# Substitutions in an antibody Fv against a YlxR domain protein

The target was a YlxR domain-containing protein from Campylobacterota.

Target sequence: MKKNEPIRMCISCRTRKPQKSLIRLQHNNSTIVPFKGIGRSFYVCRECSLIEKKLRGLVKRFSLNDEAKEQLIQYLEGVR

Starting Fv, numbered sequentially along each chain: VH: EVQLVQSGAEVKKPGASVKVSCKASGYTFTDYFTHWVRQAPGQGLEWMGRIYILEGTTNYAQKFQGRVTMTRDTSISTAYMELSRLRSDDTAVYYCARARLMYWGQGTLVTVSS VL: QSVLTQPPSVSEAPRQRVTISCSGSSSIIRKRDVHWYQQLPGKAPKLLIYYDDERPAGVSDRFSGSKSGTSASLAISGLQSEDEADYYCAASDRRLGHVVFGGGTKLTVL

All structures and binding effects here were computed, so experiments might show something different.

## 1. Heavy F33E

Heavy F33, in CDR-H1, rested against target Q74, E77 and G78. According to the structural model, F33E greatly decreased binding, and the starting design remained the current lead. No reliable bound arrangement emerged. Glutamate probably gave up the ring's packing while bringing a negative charge near target E77.

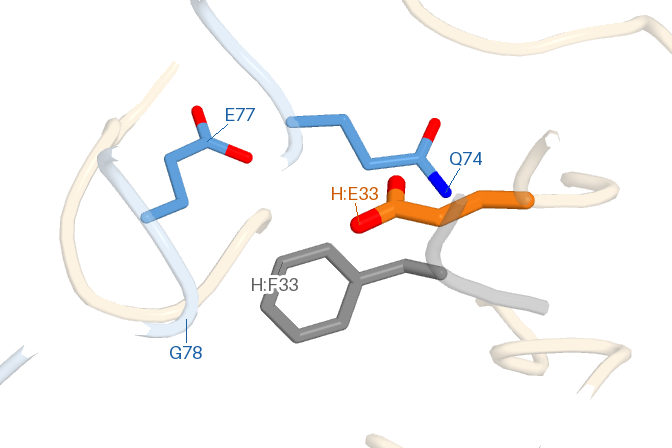
Heavy F33E, with the old side chain in gray, the new one in orange, and target Q74, E77 and G78 in blue. Each close-up shows one of several predicted models, with close polar atoms joined by dashes; the text follows the consensus of the predictions, so the two can differ.

## 2. Light R30S

Light R30, in CDR-L1, had no consistent contact with the target. With R30S, predicted affinity stayed about where it was, and the substitution was not kept. Serine found no steady partner either, suggesting a position that contributed little. Elsewhere, heavy Y52 lost contact with target Y75, while light Y51 traded its hydrogen bond to target E70 for packing against E52.

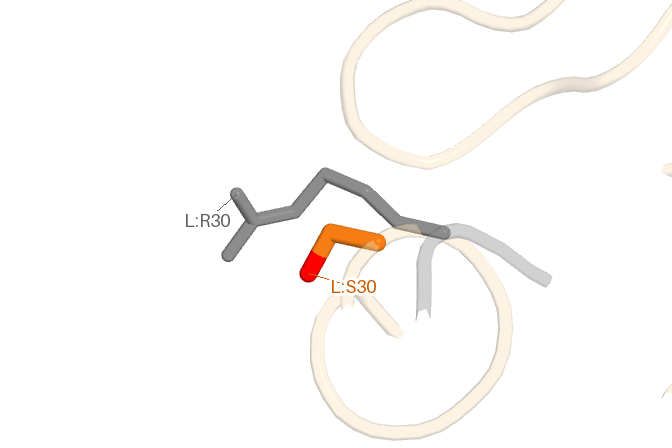
Light R30S, with no target residue near enough to be drawn.

## 3. Heavy A99H

The methyl group of heavy A99, in CDR-H3, lay against target Q74. The A99H form was predicted to grip the target less tightly and was dropped. Its placement was uncertain, but histidine may have been too bulky for the space beside the target helix.

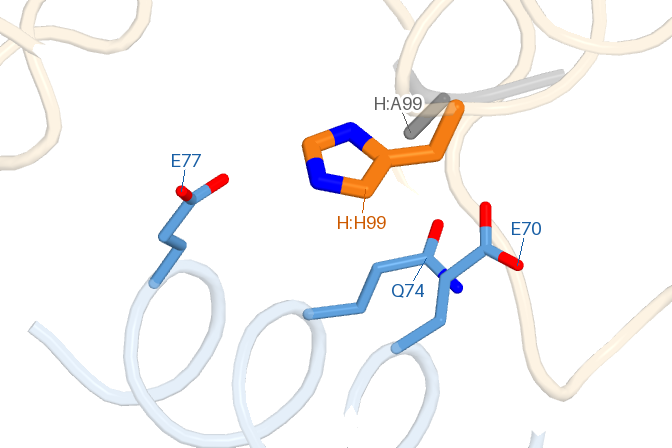
Heavy A99H with target E70, Q74 and E77.

## 4. Heavy Y32L

Heavy Y32, in CDR-H1, hydrogen-bonded to target E67 and Q71 and leaned on Q71 and Q74. Predicted affinity after Y32L was sharply reduced, so tyrosine stayed. The candidate could not be placed with confidence. Branched leucine probably could not reproduce the flat face that the ring presented to the glutamines.

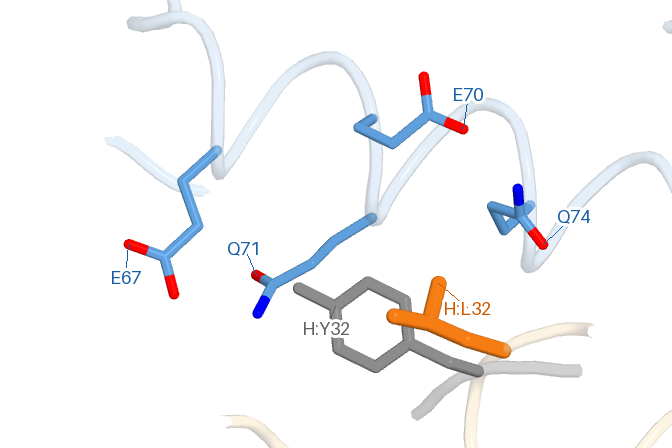
Heavy Y32L with target E67, E70, Q71 and Q74.

## 5. Heavy F33V

Valine replaced the heavy F33 ring that covered target Q74, E77 and G78. F33V was a probable impairment, large in the model, and was discarded. There was no trustworthy complex to inspect, but the result suggested that hydrophobicity without phenylalanine's shape and reach was insufficient.

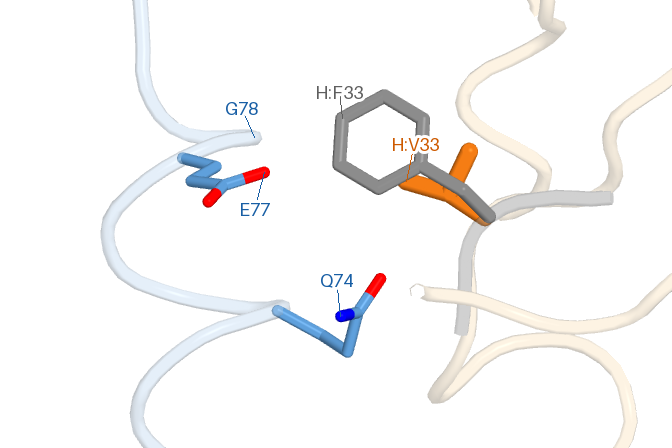
Heavy F33V laid onto the earlier design's pose, with target Q74, E77 and G78.

## 6. Heavy F33Y

This substitution added a hydroxyl to the same ring beside target Q74, E77 and G78. According to the model, F33Y weakened binding severely, and phenylalanine was retained. The binding geometry was unresolved. The site may have had little room for a polar group at the ring's tip.

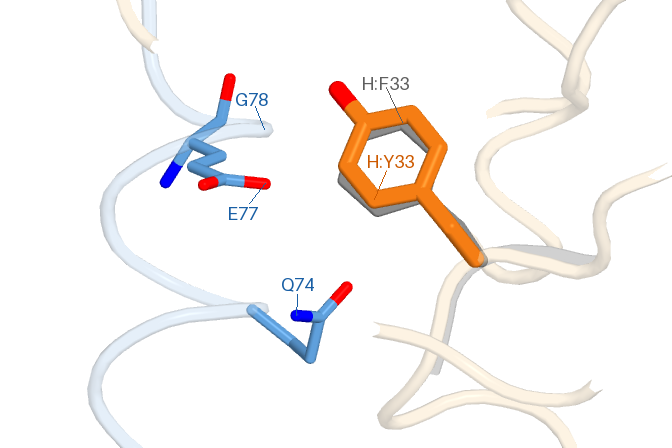
Heavy F33Y beside target Q74, E77 and G78.

## 7. Heavy R98L

Heavy R98, in CDR-H3, formed a salt bridge with target E67. With R98L, computed affinity fell, and the current lead stood. No dependable contacts could be assigned, but uncharged leucine could not have preserved the bridge, the likely source of the loss.

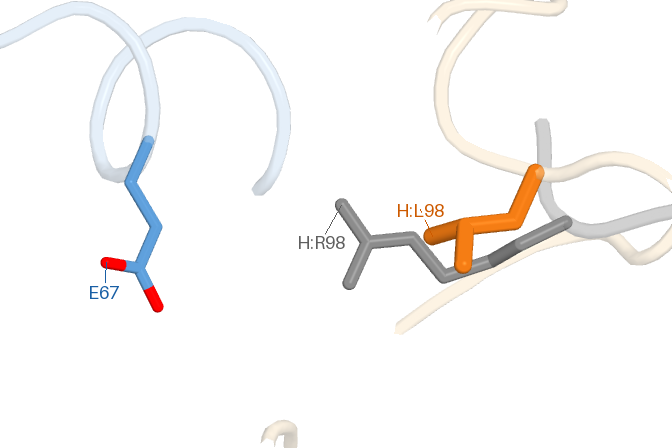
Heavy R98L with target E67.

## 8. Light Y51N

Light Y51, in CDR-L2, sat against target K69 and I73 and hydrogen-bonded to E70. The Y51N form was predicted to grip about as tightly and was not adopted. Asparagine hydrogen-bonded to target E52 instead, light R94 gained packing there, and heavy R100 lost its salt bridge to target E77. These changes may have cancelled out.

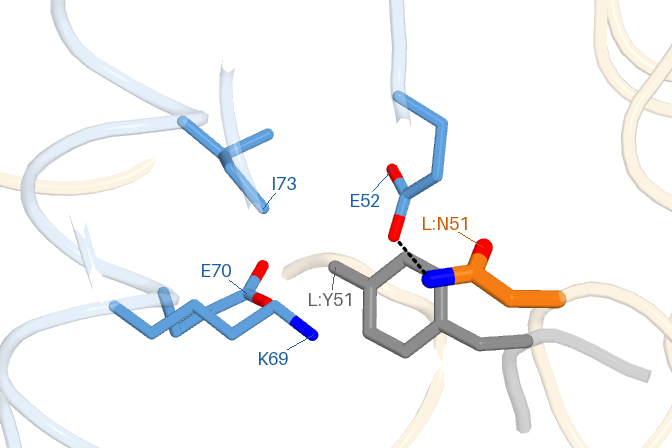
Light Y51N with target E52, K69, E70 and I73.

## 9. Heavy A99D

Aspartate replaced heavy A99, the small residue touching target Q74. Expected affinity after A99D was greatly reduced, and the candidate was set aside. It had no convincing bound position. Aspartate plausibly crowded a tight spot and was also repelled by nearby target E70.

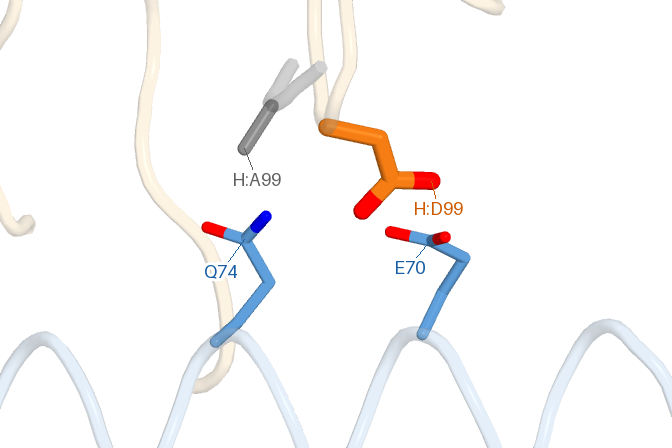
Heavy A99D with target E70 and Q74.

## 10. Light R94V

Light R94, in CDR-L3, lay along target L50 and E77 and formed salt bridges with E52 and E77. The model marked R94V as a probable major impairment, so arginine stayed. The new contacts were uncertain, though valine was presumably too short to reach this patch and offered nothing in place of the salt bridges.

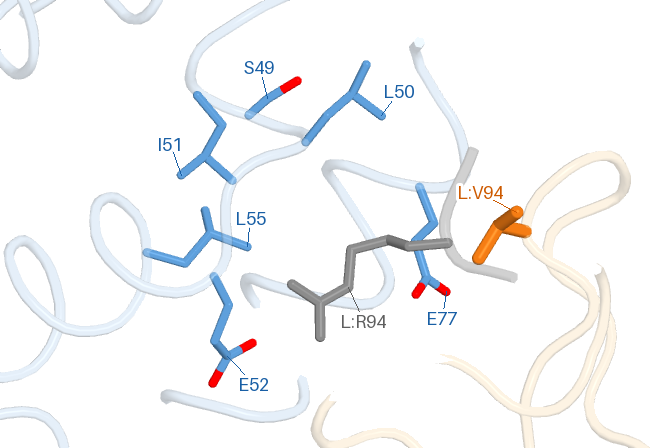
Light R94V with target residues including L50, E52 and E77.

## 11. Heavy T57E

Heavy T57, in CDR-H2, only grazed target G78. According to the structural model, T57E decreased binding greatly, and it was rejected. No reliable complex emerged, and threonine's faint contact did not explain so large an effect. Added negative charge facing an acidic helix was one possible cause.

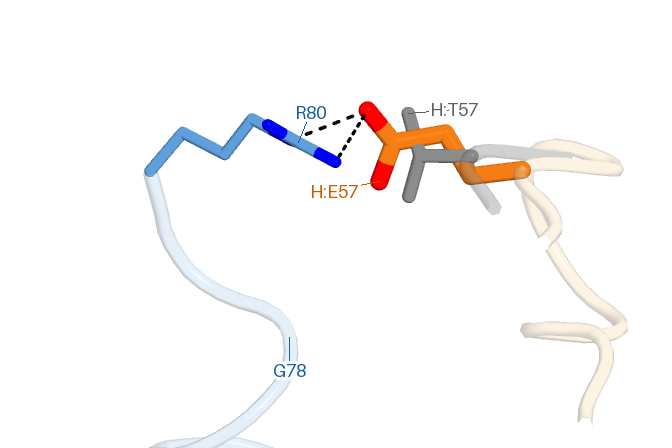
Heavy T57E with target G78 and R80.

## 12. Heavy D31M

Heavy D31, in CDR-H1, hydrogen-bonded to target Q71. With D31M, predicted affinity rose, and this candidate became the current lead. Methionine settled against target Q71 and Y75, where a flexible, nonpolar side chain probably offered more than aspartate's hydrogen bond had. Elsewhere, packing by light R94 moved from target E77 to E52, while heavy F33 and R100 lost their packing against target Q74 and E70, respectively.

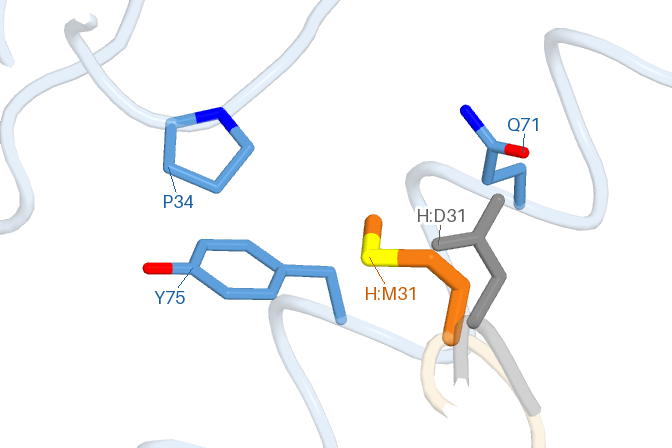
Heavy D31M with target P34, Q71 and Y75.

## 13. Heavy A99G

In the current lead, heavy A99 merely brushed target E70 and Q74. The A99G form was predicted to grip more tightly, and the substitution was carried forward with heavy D31M. Glycine only skimmed target Q74, and light R94 lost its packing against target E52, so the contacts did not explain the gain. Removing the methyl may have eased crowding or freed the loop's backbone, consistent with the losses from histidine and aspartate.

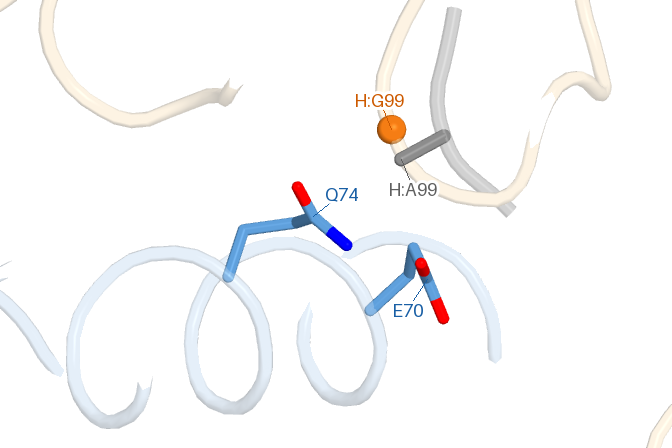
Heavy A99G with target E70 and Q74.

## 14. Light R94Y

Light R94 now held a salt bridge to target E52. Modelled affinity after R94Y was essentially unchanged, and the current lead kept arginine. Tyrosine lay against target L50 and made a backbone hydrogen bond with R80, which may have offset the lost bridge. Set beside valine, tested in the starting design, this suggested that reach mattered more than charge.

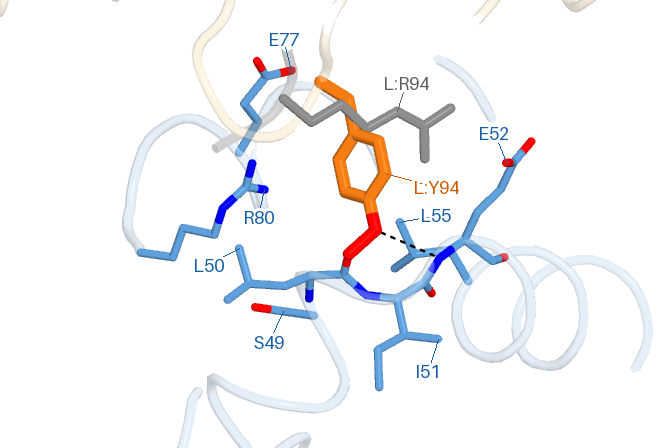
Light R94Y with target residues including L50, E52 and R80.

## 15. Heavy F33W

Heavy F33 now made a backbone hydrogen bond with target Q74 and rested on E77 and G78. F33W was a probable impairment in the model and was not kept. Tryptophan preserved those contacts and added packing against target Q74, so contacts alone did not account for the decline. The larger ring may have strained a site closely fitted to phenylalanine.

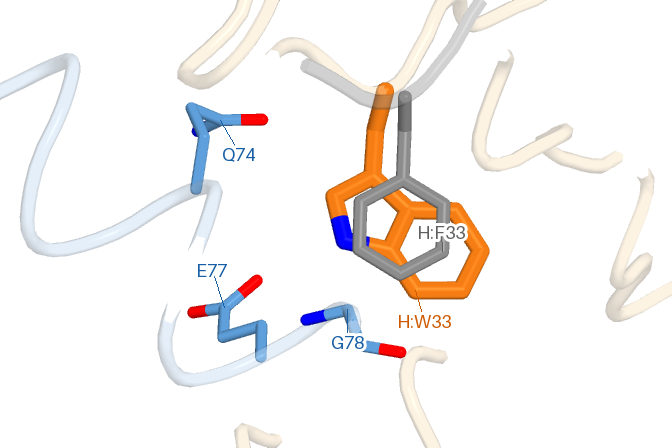
Heavy F33W with target Q74, E77 and G78.

## 16. Heavy Y52F

Heavy Y52, in CDR-H2, pressed against target G78 and V79. According to the structural model, Y52F increased binding, and it joined the current lead. Phenylalanine kept both contacts and also reached target Y75, whose backbone gained a hydrogen bond with the backbone of heavy M31. Shedding the hydroxyl probably let the ring sit more snugly on this largely nonpolar end of the helix.

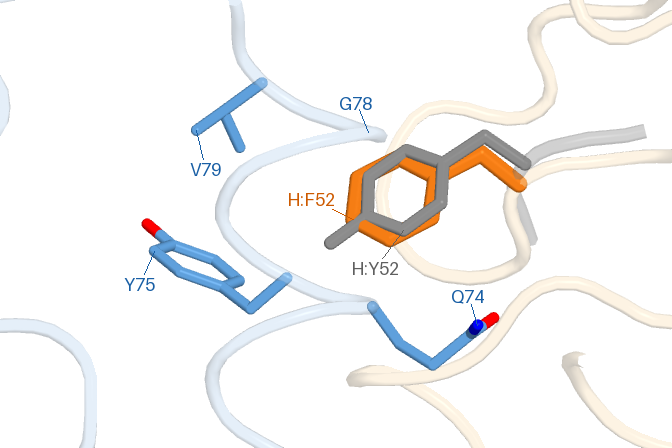
Heavy Y52F with target Q74, Y75, G78 and V79.

## 17. Heavy Y32F

Heavy Y32 hydrogen-bonded to target E67 and lay across E70, Q71 and Q74. With Y32F, computed affinity stayed roughly where it was, and tyrosine was retained. Phenylalanine lost the hydrogen bond but preserved the packing. Together with the leucine result, this implied that the ring mattered more than its hydroxyl.

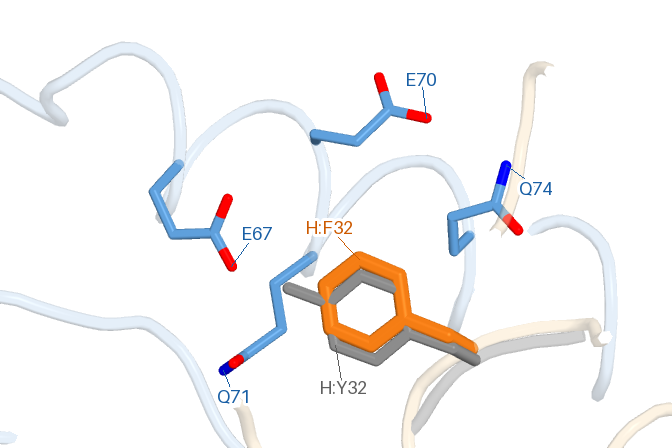
Heavy Y32F with target E67, E70, Q71 and Q74.

## The final design and what the target favored

The best design carried heavy D31M + Y52F + A99G. It was predicted to bind far better than the starting Fv, with a confidently modelled interface.

Final sequence: VH: EVQLVQSGAEVKKPGASVKVSCKASGYTFTMYFTHWVRQAPGQGLEWMGRIFILEGTTNYAQKFQGRVTMTRDTSISTAYMELSRLRSDDTAVYYCARGRLMYWGQGTLVTVSS VL: QSVLTQPPSVSEAPRQRVTISCSGSSSIIRKRDVHWYQQLPGKAPKLLIYYDDERPAGVSDRFSGSKSGTSASLAISGLQSEDEADYYCAASDRRLGHVVFGGGTKLTVL

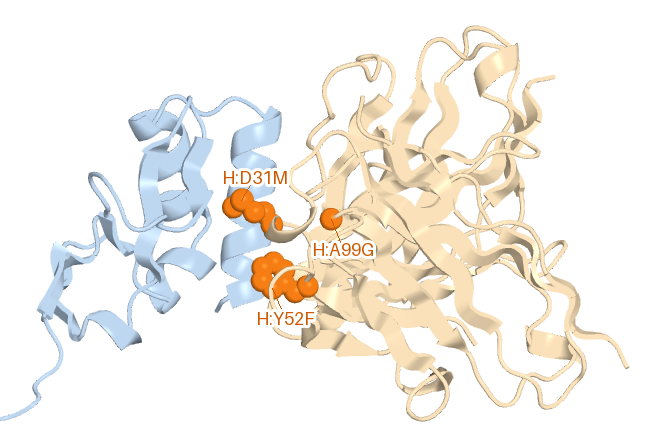
The final complex, with the target pale blue, the binder pale orange, and heavy D31M + Y52F + A99G marked by orange spheres.

The predictions favored nonpolar and aromatic heavy-chain residues along the target's helical stretch from E67 to V79. Heavy M31 supplied a flexible side chain against target V33, P34, Q71 and Y75. Heavy position 32 accepted either tyrosine or phenylalanine, whereas heavy positions 33 and 52 did best with phenylalanine beside target G78. Heavy position 99 did best with glycine.

Around this core, positive charges met the target's glutamates: heavy R98 paired with E67, heavy R50 (never varied) with E77, and light R94 with E52. Light position 94 also tolerated tyrosine, and light positions 30 and 51 were indifferent to the substitutions tried.

The predictions argued against acidic residues at heavy positions 33, 57 and 99, added bulk at heavy 33 and 99, and aliphatic replacements for heavy Y32, F33 and R98 or light R94.